# A minibinder interface with an Actinomycetes ATP-binding protein

The target was an ATP-binding protein from Actinomycetes.

Target sequence: MARILITGMSGAGKSTLLEELRRRGHLTVDTDYDGWKLLDARWDELRMSDLLASHHDVVVSGTVENQGRFYDRFEHVVLLSAPVEVLIERVGTRTSNPYGRSAEQQAEIRKYLVEIEPLLRQGAGVELDGRRSPSELASAVEALM

Starting binder sequence: MRRRRFSDQDLEDFREENQHYVDAGQRDNPEFKRRVREFVRELRADFRETGSERPLYAFFLLRAFLEEGGFTEEEIDELFAQ

Every structure and outcome here was computed by a predictive model, not measured in an assay.

## Helix 3 and the adjoining helices

The first design made the replacement Phe60Ile in binder helix 3, where phenylalanine had packed against target Val64, Glu65, Ile116, Leu119 and Leu120. It improved predicted binding. Isoleucine kept only Glu65 and Ile116, while binder Phe47 gained target Leu39 and Ala41, so the smaller side chain may have let the binder settle better. This design became the template, the best so far and the basis for further replacements.

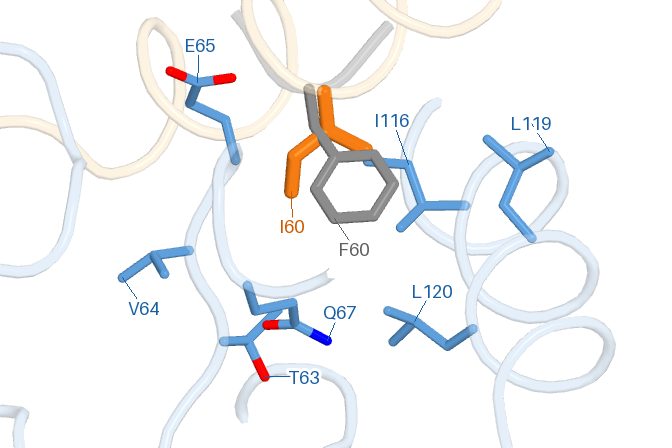
Phe60Ile, with the old side chain in gray, the new one in orange, and target residues including Val64, Glu65 and Ile116 in blue. Only one of the repeated predictions is pictured each time, with dashes for its possible hydrogen bonds; the text follows the consensus of the predictions, so the two can differ.

Arg15His changed a helix 1 residue that had formed a salt bridge with target Glu115. The prediction placed it below the template. Histidine made no lasting contact, probably because it is shorter than arginine and mostly uncharged.

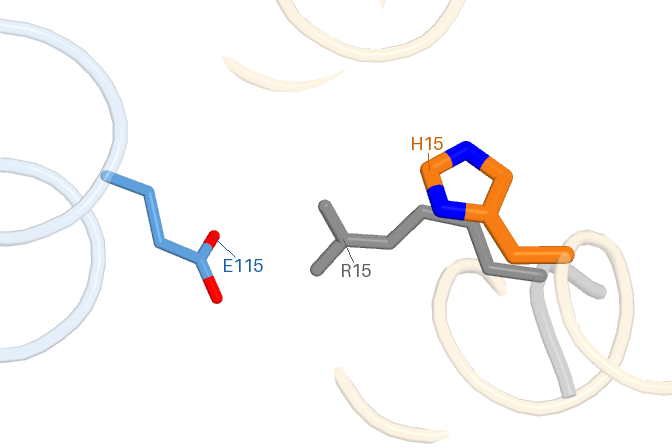
Arg15His beside target Glu115.

Ala58Ser + Ala64Gly altered helix 3, where Ala58 had grazed target Tyr112 and Ala64 had rested on target Leu119. Of the two designs, the template was by far the better predicted binder. Ser58 still grazed Tyr112, but Gly64 lost Leu119. Lost packing or a less stable helix could have been responsible, though neither replacement was tested alone.

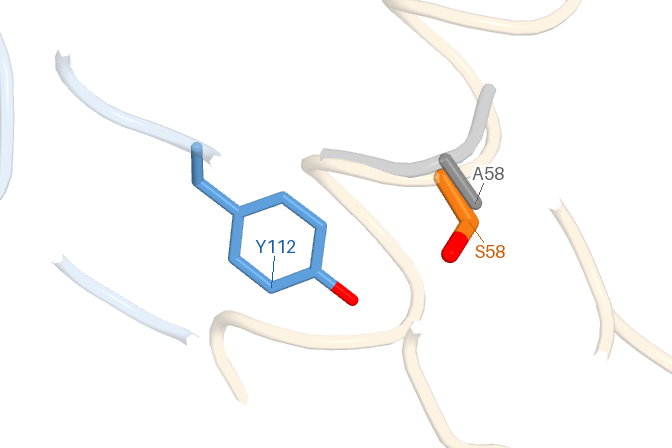
Ala58Ser beside target Tyr112.

In Phe47Tyr + Ile60Phe, the outgoing Phe47 had touched target Leu39, Asp40 and Ala41, and Ile60 had touched target Glu65 and Ile116. The pair weakened modelled binding. Tyr47 lost Asp40, Phe60 added target Thr63, Val64 and Leu120, and binder Leu56 left Val64. This fitted the earlier preference for isoleucine, although the tyrosine may also have mattered.

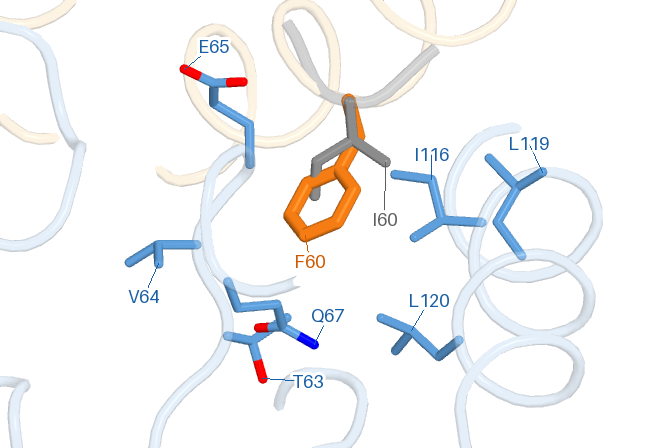
Ile60Phe among target residues including Thr63, Val64, Glu65, Ile116 and Leu120.

Arg15Asn put a neutral amide in place of the arginine paired with target Glu115. The computation ranked it below the template. Asparagine found no stable partner, presumably lacking both the reach and the charge for that glutamate.

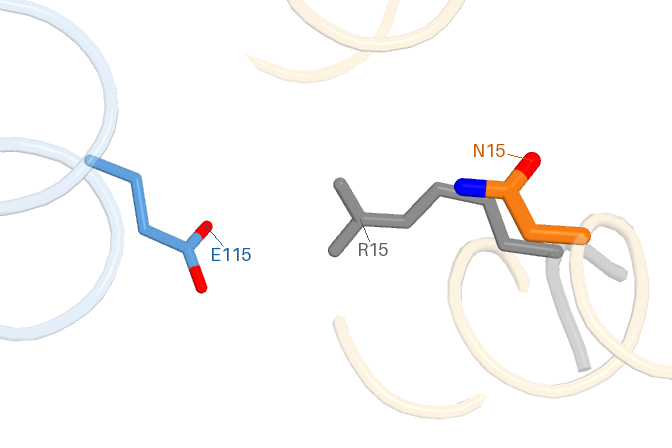
Arg15Asn beside target Glu115.

Leu61Tyr replaced a helix 3 leucine nestled against target Tyr112, Glu115 and Ile116. Between variant and template, the prediction favored the template. Tyr61 held none of those contacts, and the bridge from binder Arg15 to Glu115 disappeared, although binder Tyr57 gained a hydrogen bond to that glutamate. The bulky ring probably did not fit the leucine's space.

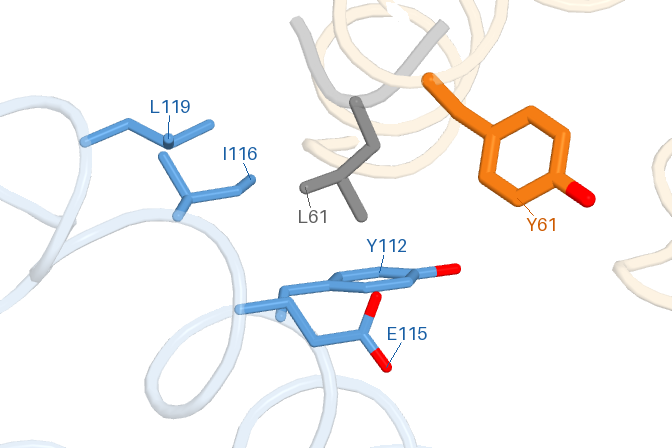
Leu61Tyr with target Tyr112, Glu115, Ile116 and Leu119.

Asp8Arg reversed a charge in helix 1. The aspartate had bridged to target Lys111 and packed against target Tyr112 and the like-charged Glu108. The replacement strengthened predicted binding. Arg8 lay against all three, kept a backbone hydrogen bond to Glu108 and formed a salt bridge with target Glu115. A long, positive side chain plausibly suited the two glutamates better, and this design became the template.

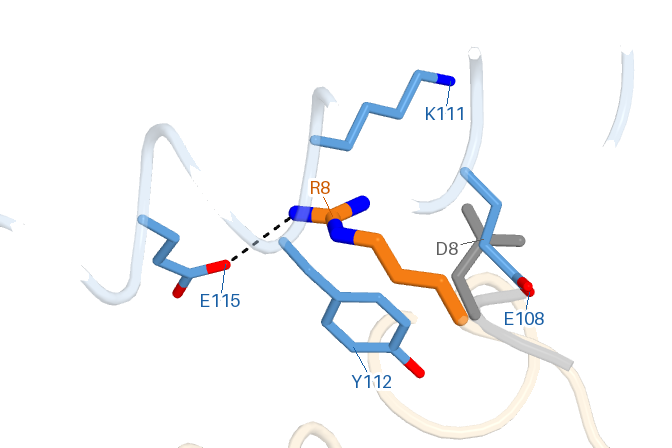
Asp8Arg with target Glu108, Lys111, Tyr112 and Glu115.

## Around target Ser10, Asp40 and Tyr112

Tyr57Val changed a helix 3 tyrosine that had packed against target Met9, Tyr112 and Ile116 and hydrogen-bonded to target Ser10. The prediction put it far below the template. The binder could not be placed with confidence, so no new contacts could be read. Valine was probably too small to span these residues, and it has no hydroxyl to offer Ser10.

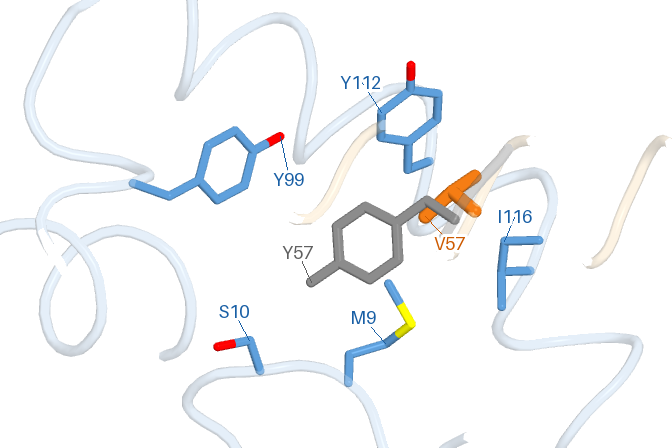
Tyr57Val with target Met9, Ser10, Tyr99, Tyr112 and Ile116.

Glu53Asp shortened an acid that had made a hydrogen bond to target Ser10, a salt bridge to Arg94 and a packing contact with Tyr99. Neither variant nor template was clearly the better predicted binder. Asp53 kept both polar links, and binder Ser52 took over Tyr99, suggesting that either acid could serve. The template retained Glu53.

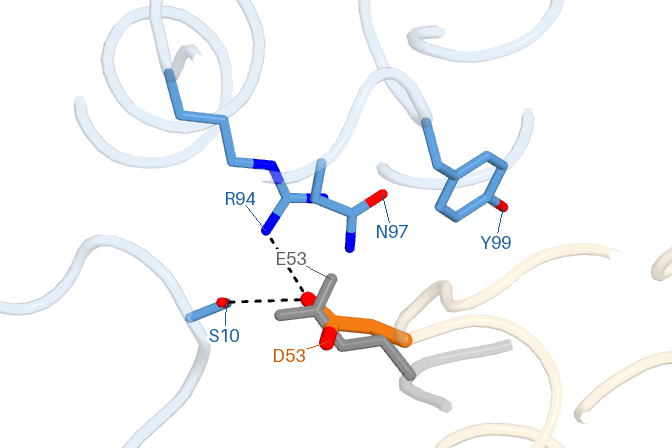
Glu53Asp with target Ser10, Arg94, Asn97 and Tyr99.

Leu61Phe returned to the leucine lying against target Tyr112, Glu115 and Ile116. It greatly weakened predicted binding. Phe61 kept the latter two but lost Tyr112, and binder Glu74 lost a salt bridge to target Arg69. An aromatic ring again seemed the wrong shape, though the contacts did not explain the size of the drop.

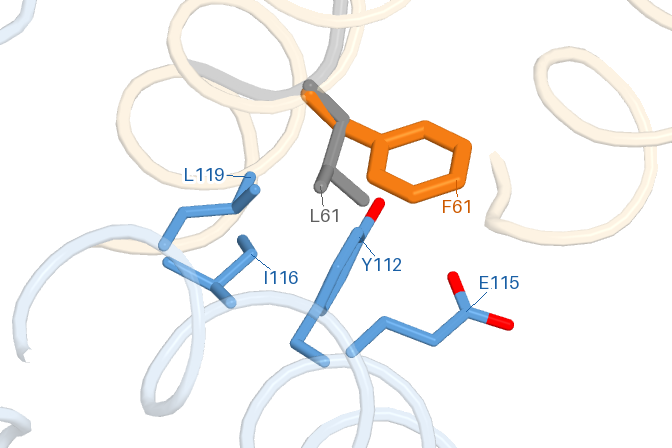
Leu61Phe with target Tyr112, Glu115, Ile116 and Leu119.

Arg44Asn + Ala58Phe changed two helices. Arg44 had bridged to target Asp40 while lying near the positive target Arg42, and Ala58 had brushed target Tyr112. Modelling placed the pair below the template. Asn44 lost steady contact, and Phe58 still only brushed Tyr112. The missing bridge was a possible cause, but the two effects could not be separated.

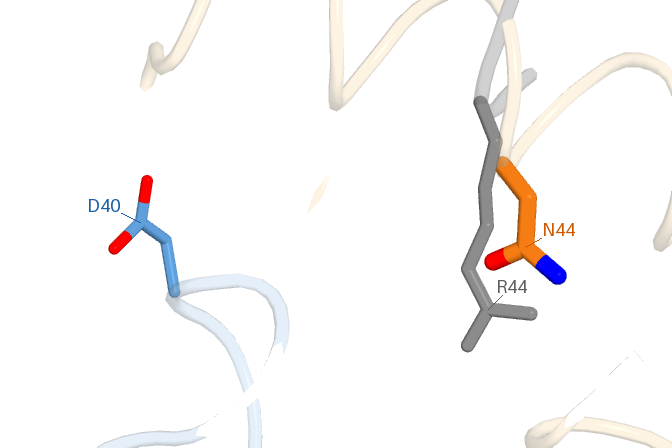
Arg44Asn beside target Asp40.

Leu61Pro put proline where leucine had met target Tyr112, Glu115 and Ile116. Of the two, the template was expected to bind better. Pro61 kept Glu115 and Ile116 but, like both aromatic replacements, lost Tyr112. Leucine's fit there probably mattered, and proline may also have strained the helix.

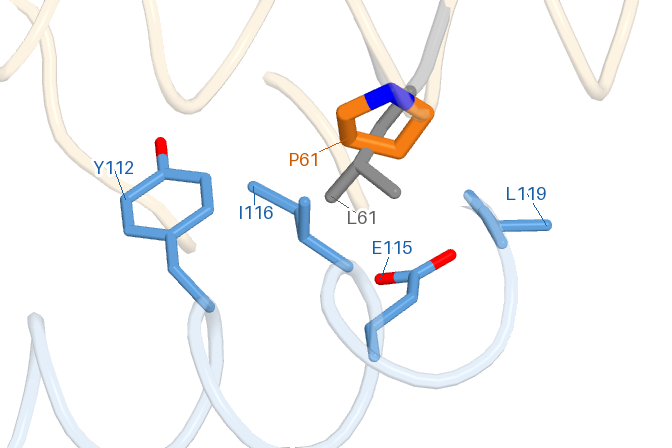
Leu61Pro with target Tyr112, Glu115, Ile116 and Leu119.

Ser7Tyr enlarged a binder loop residue in marginal contact with target Glu108 and Tyr112. It reduced computed binding. Tyrosine remained just as marginal, while binder Phe47 gained target Ala41 and binder Glu74 lost target Arg69. The local contacts offered no explanation.

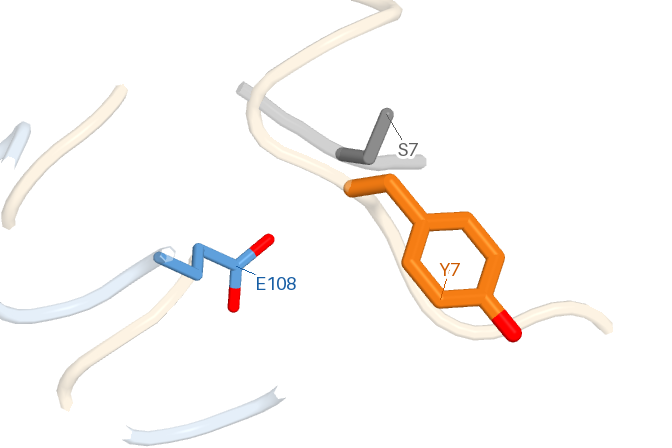
Ser7Tyr beside target Glu108.

Arg54Tyr + Leu56Phe introduced two rings into helix 3. Arg54 had leaned on target Tyr99 and bridged to Glu108, while Leu56 had touched target Ala41, Val64 and Glu65. The prediction ranked the design far below the template. Tyr54 met target Tyr99, Ile109 and Tyr112, and Phe56 met target Lys37 and Ala41. The new packing apparently did not repay the lost bridge and the departure from Val64 and Glu65, but each replacement's share was unknown.

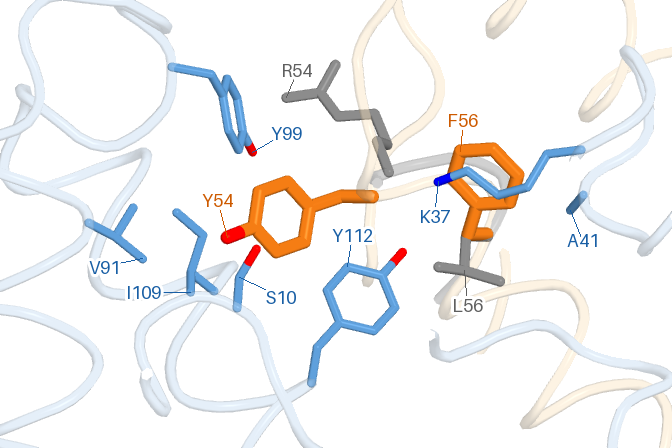
Arg54Tyr + Leu56Phe with target residues including Lys37, Ala41, Tyr99, Ile109 and Tyr112.

## The charged flanks

Arg15Thr placed a small, branched residue where arginine had bridged to target Glu115. The better predicted binder of the two was the template. Like histidine and asparagine, threonine made no persistent contact. The Arg15 bridge therefore seemed useful even with binder Arg8 engaging the same glutamate.

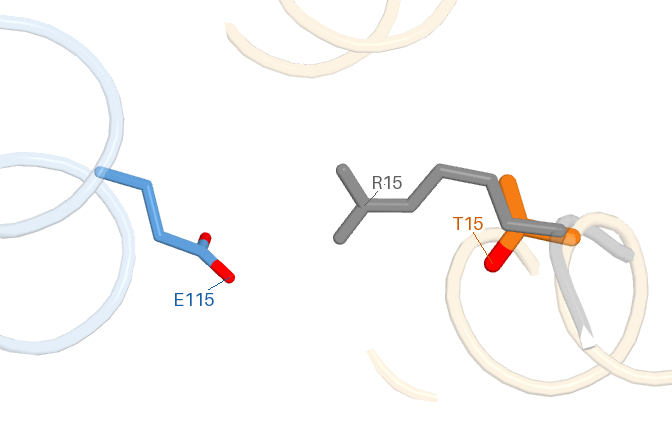
Arg15Thr beside target Glu115.

Arg8Asp + Arg44Asn exchanged two arginines. Arg8 had lain along target Glu108, Lys111 and Tyr112 and bridged to Glu115, and Arg44 had bridged to target Asp40. Together the replacements weakened predicted binding. Asp8 paired with Lys111 but again sat near the negative Glu108, and Asn44 only skimmed target Leu39. This agreed with the earlier preference for Arg8, while leaving the effect of Asn44 unresolved.

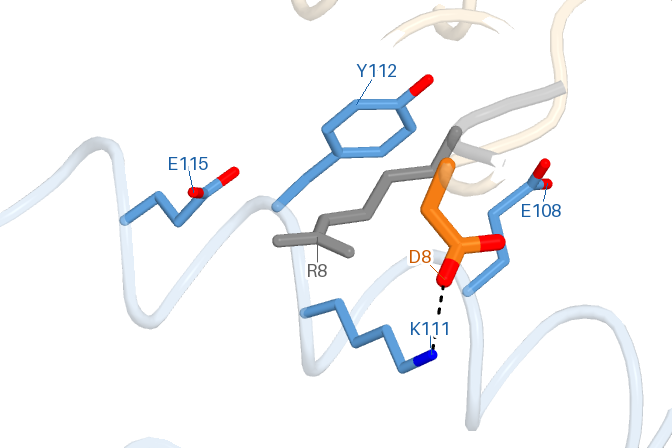
Arg8Asp with target Glu108, Lys111, Tyr112 and Glu115.

Glu12Asp + Glu73Asp shortened two acids. Glu12 in helix 1 had no stable partner in the template, and Glu73 in helix 4 had only grazed target Gly68 and Arg69. The computation placed the pair above the template. Asp12 formed a salt bridge with target Lys111 and Asp73 packed against Arg69, while binder Arg8 and Arg44 gained hydrogen bonds to the target backbone. Shorter, less flexible acids may have held their partners more steadily, though neither could be credited alone. Both entered the template.

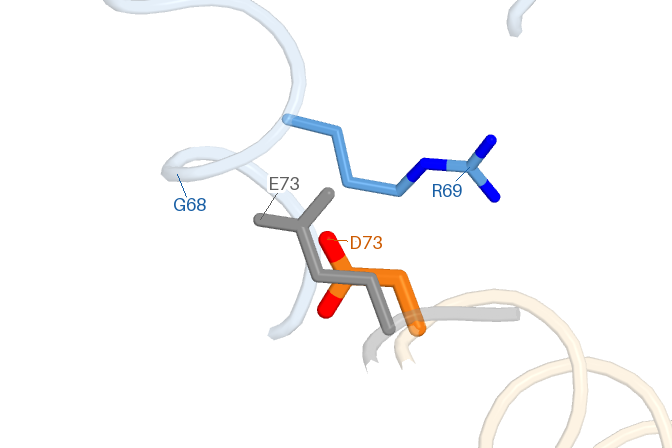
Glu73Asp with target Gly68 and Arg69.

Glu67Gln neutralized a helix 3 residue that had no lasting contact with the target. The prediction favored neither variant nor template. Glutamine was equally unengaged, so this charge probably mattered little, and the template kept Glu67.

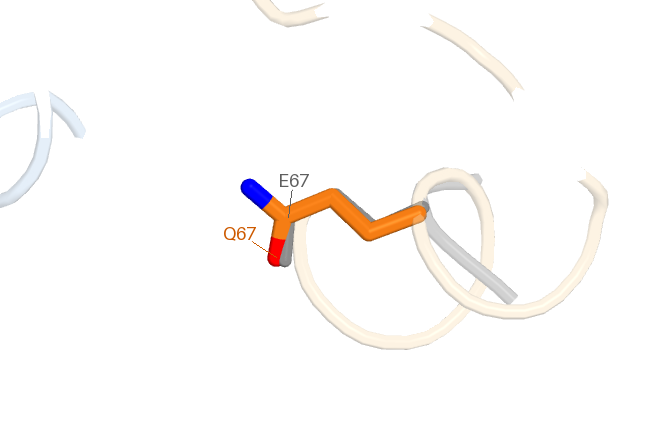
Glu67Gln, with no target residue near enough to be drawn.

## The whole interface

The best design carried Asp8Arg + Glu12Asp + Phe60Ile + Glu73Asp. Its predicted binding was far better than that of the starting binder, and its interface was modelled with confidence.

Final binder sequence: MRRRRFSRQDLDDFREENQHYVDAGQRDNPEFKRRVREFVRELRADFRETGSERPLYAFILLRAFLEEGGFTDEEIDELFAQ

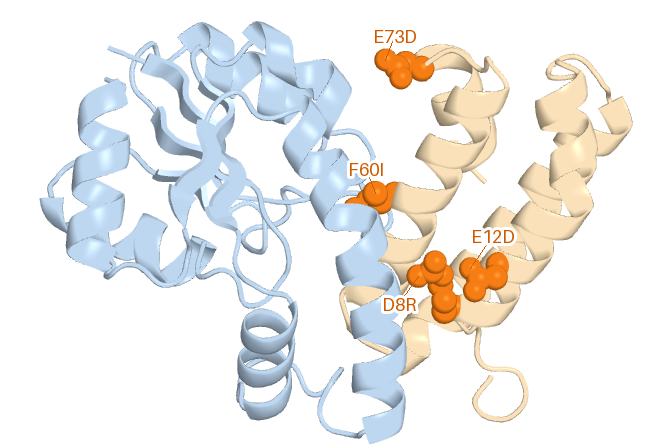
The final complex, with the target in pale blue, the binder in pale orange and the side chains that differ from the start as orange spheres.

The predictions favored a closely fitted hydrophobic face on binder helix 3: Tyr57 spanning target Met9, Ser10, Tyr112 and Ile116, Leu61 against target Tyr112 and Ile116, and isoleucine over phenylalanine at position 60. Support for binder Arg54, Leu56 and Ala64 came only from paired replacements.

Around that face, they favored complementary charges: arginines at binder positions 8 and 15 for target Glu115, either acid at 53 for target Ser10 and Arg94, and aspartates at 12 and 73, taken together, for target Lys111 and Arg69. They disfavored valine at 57, aromatic rings or proline at 61, and shorter, neutral side chains at 15. No design that introduced an aromatic residue improved predicted binding, suggesting that this surface rewarded shape and charge more than bulk.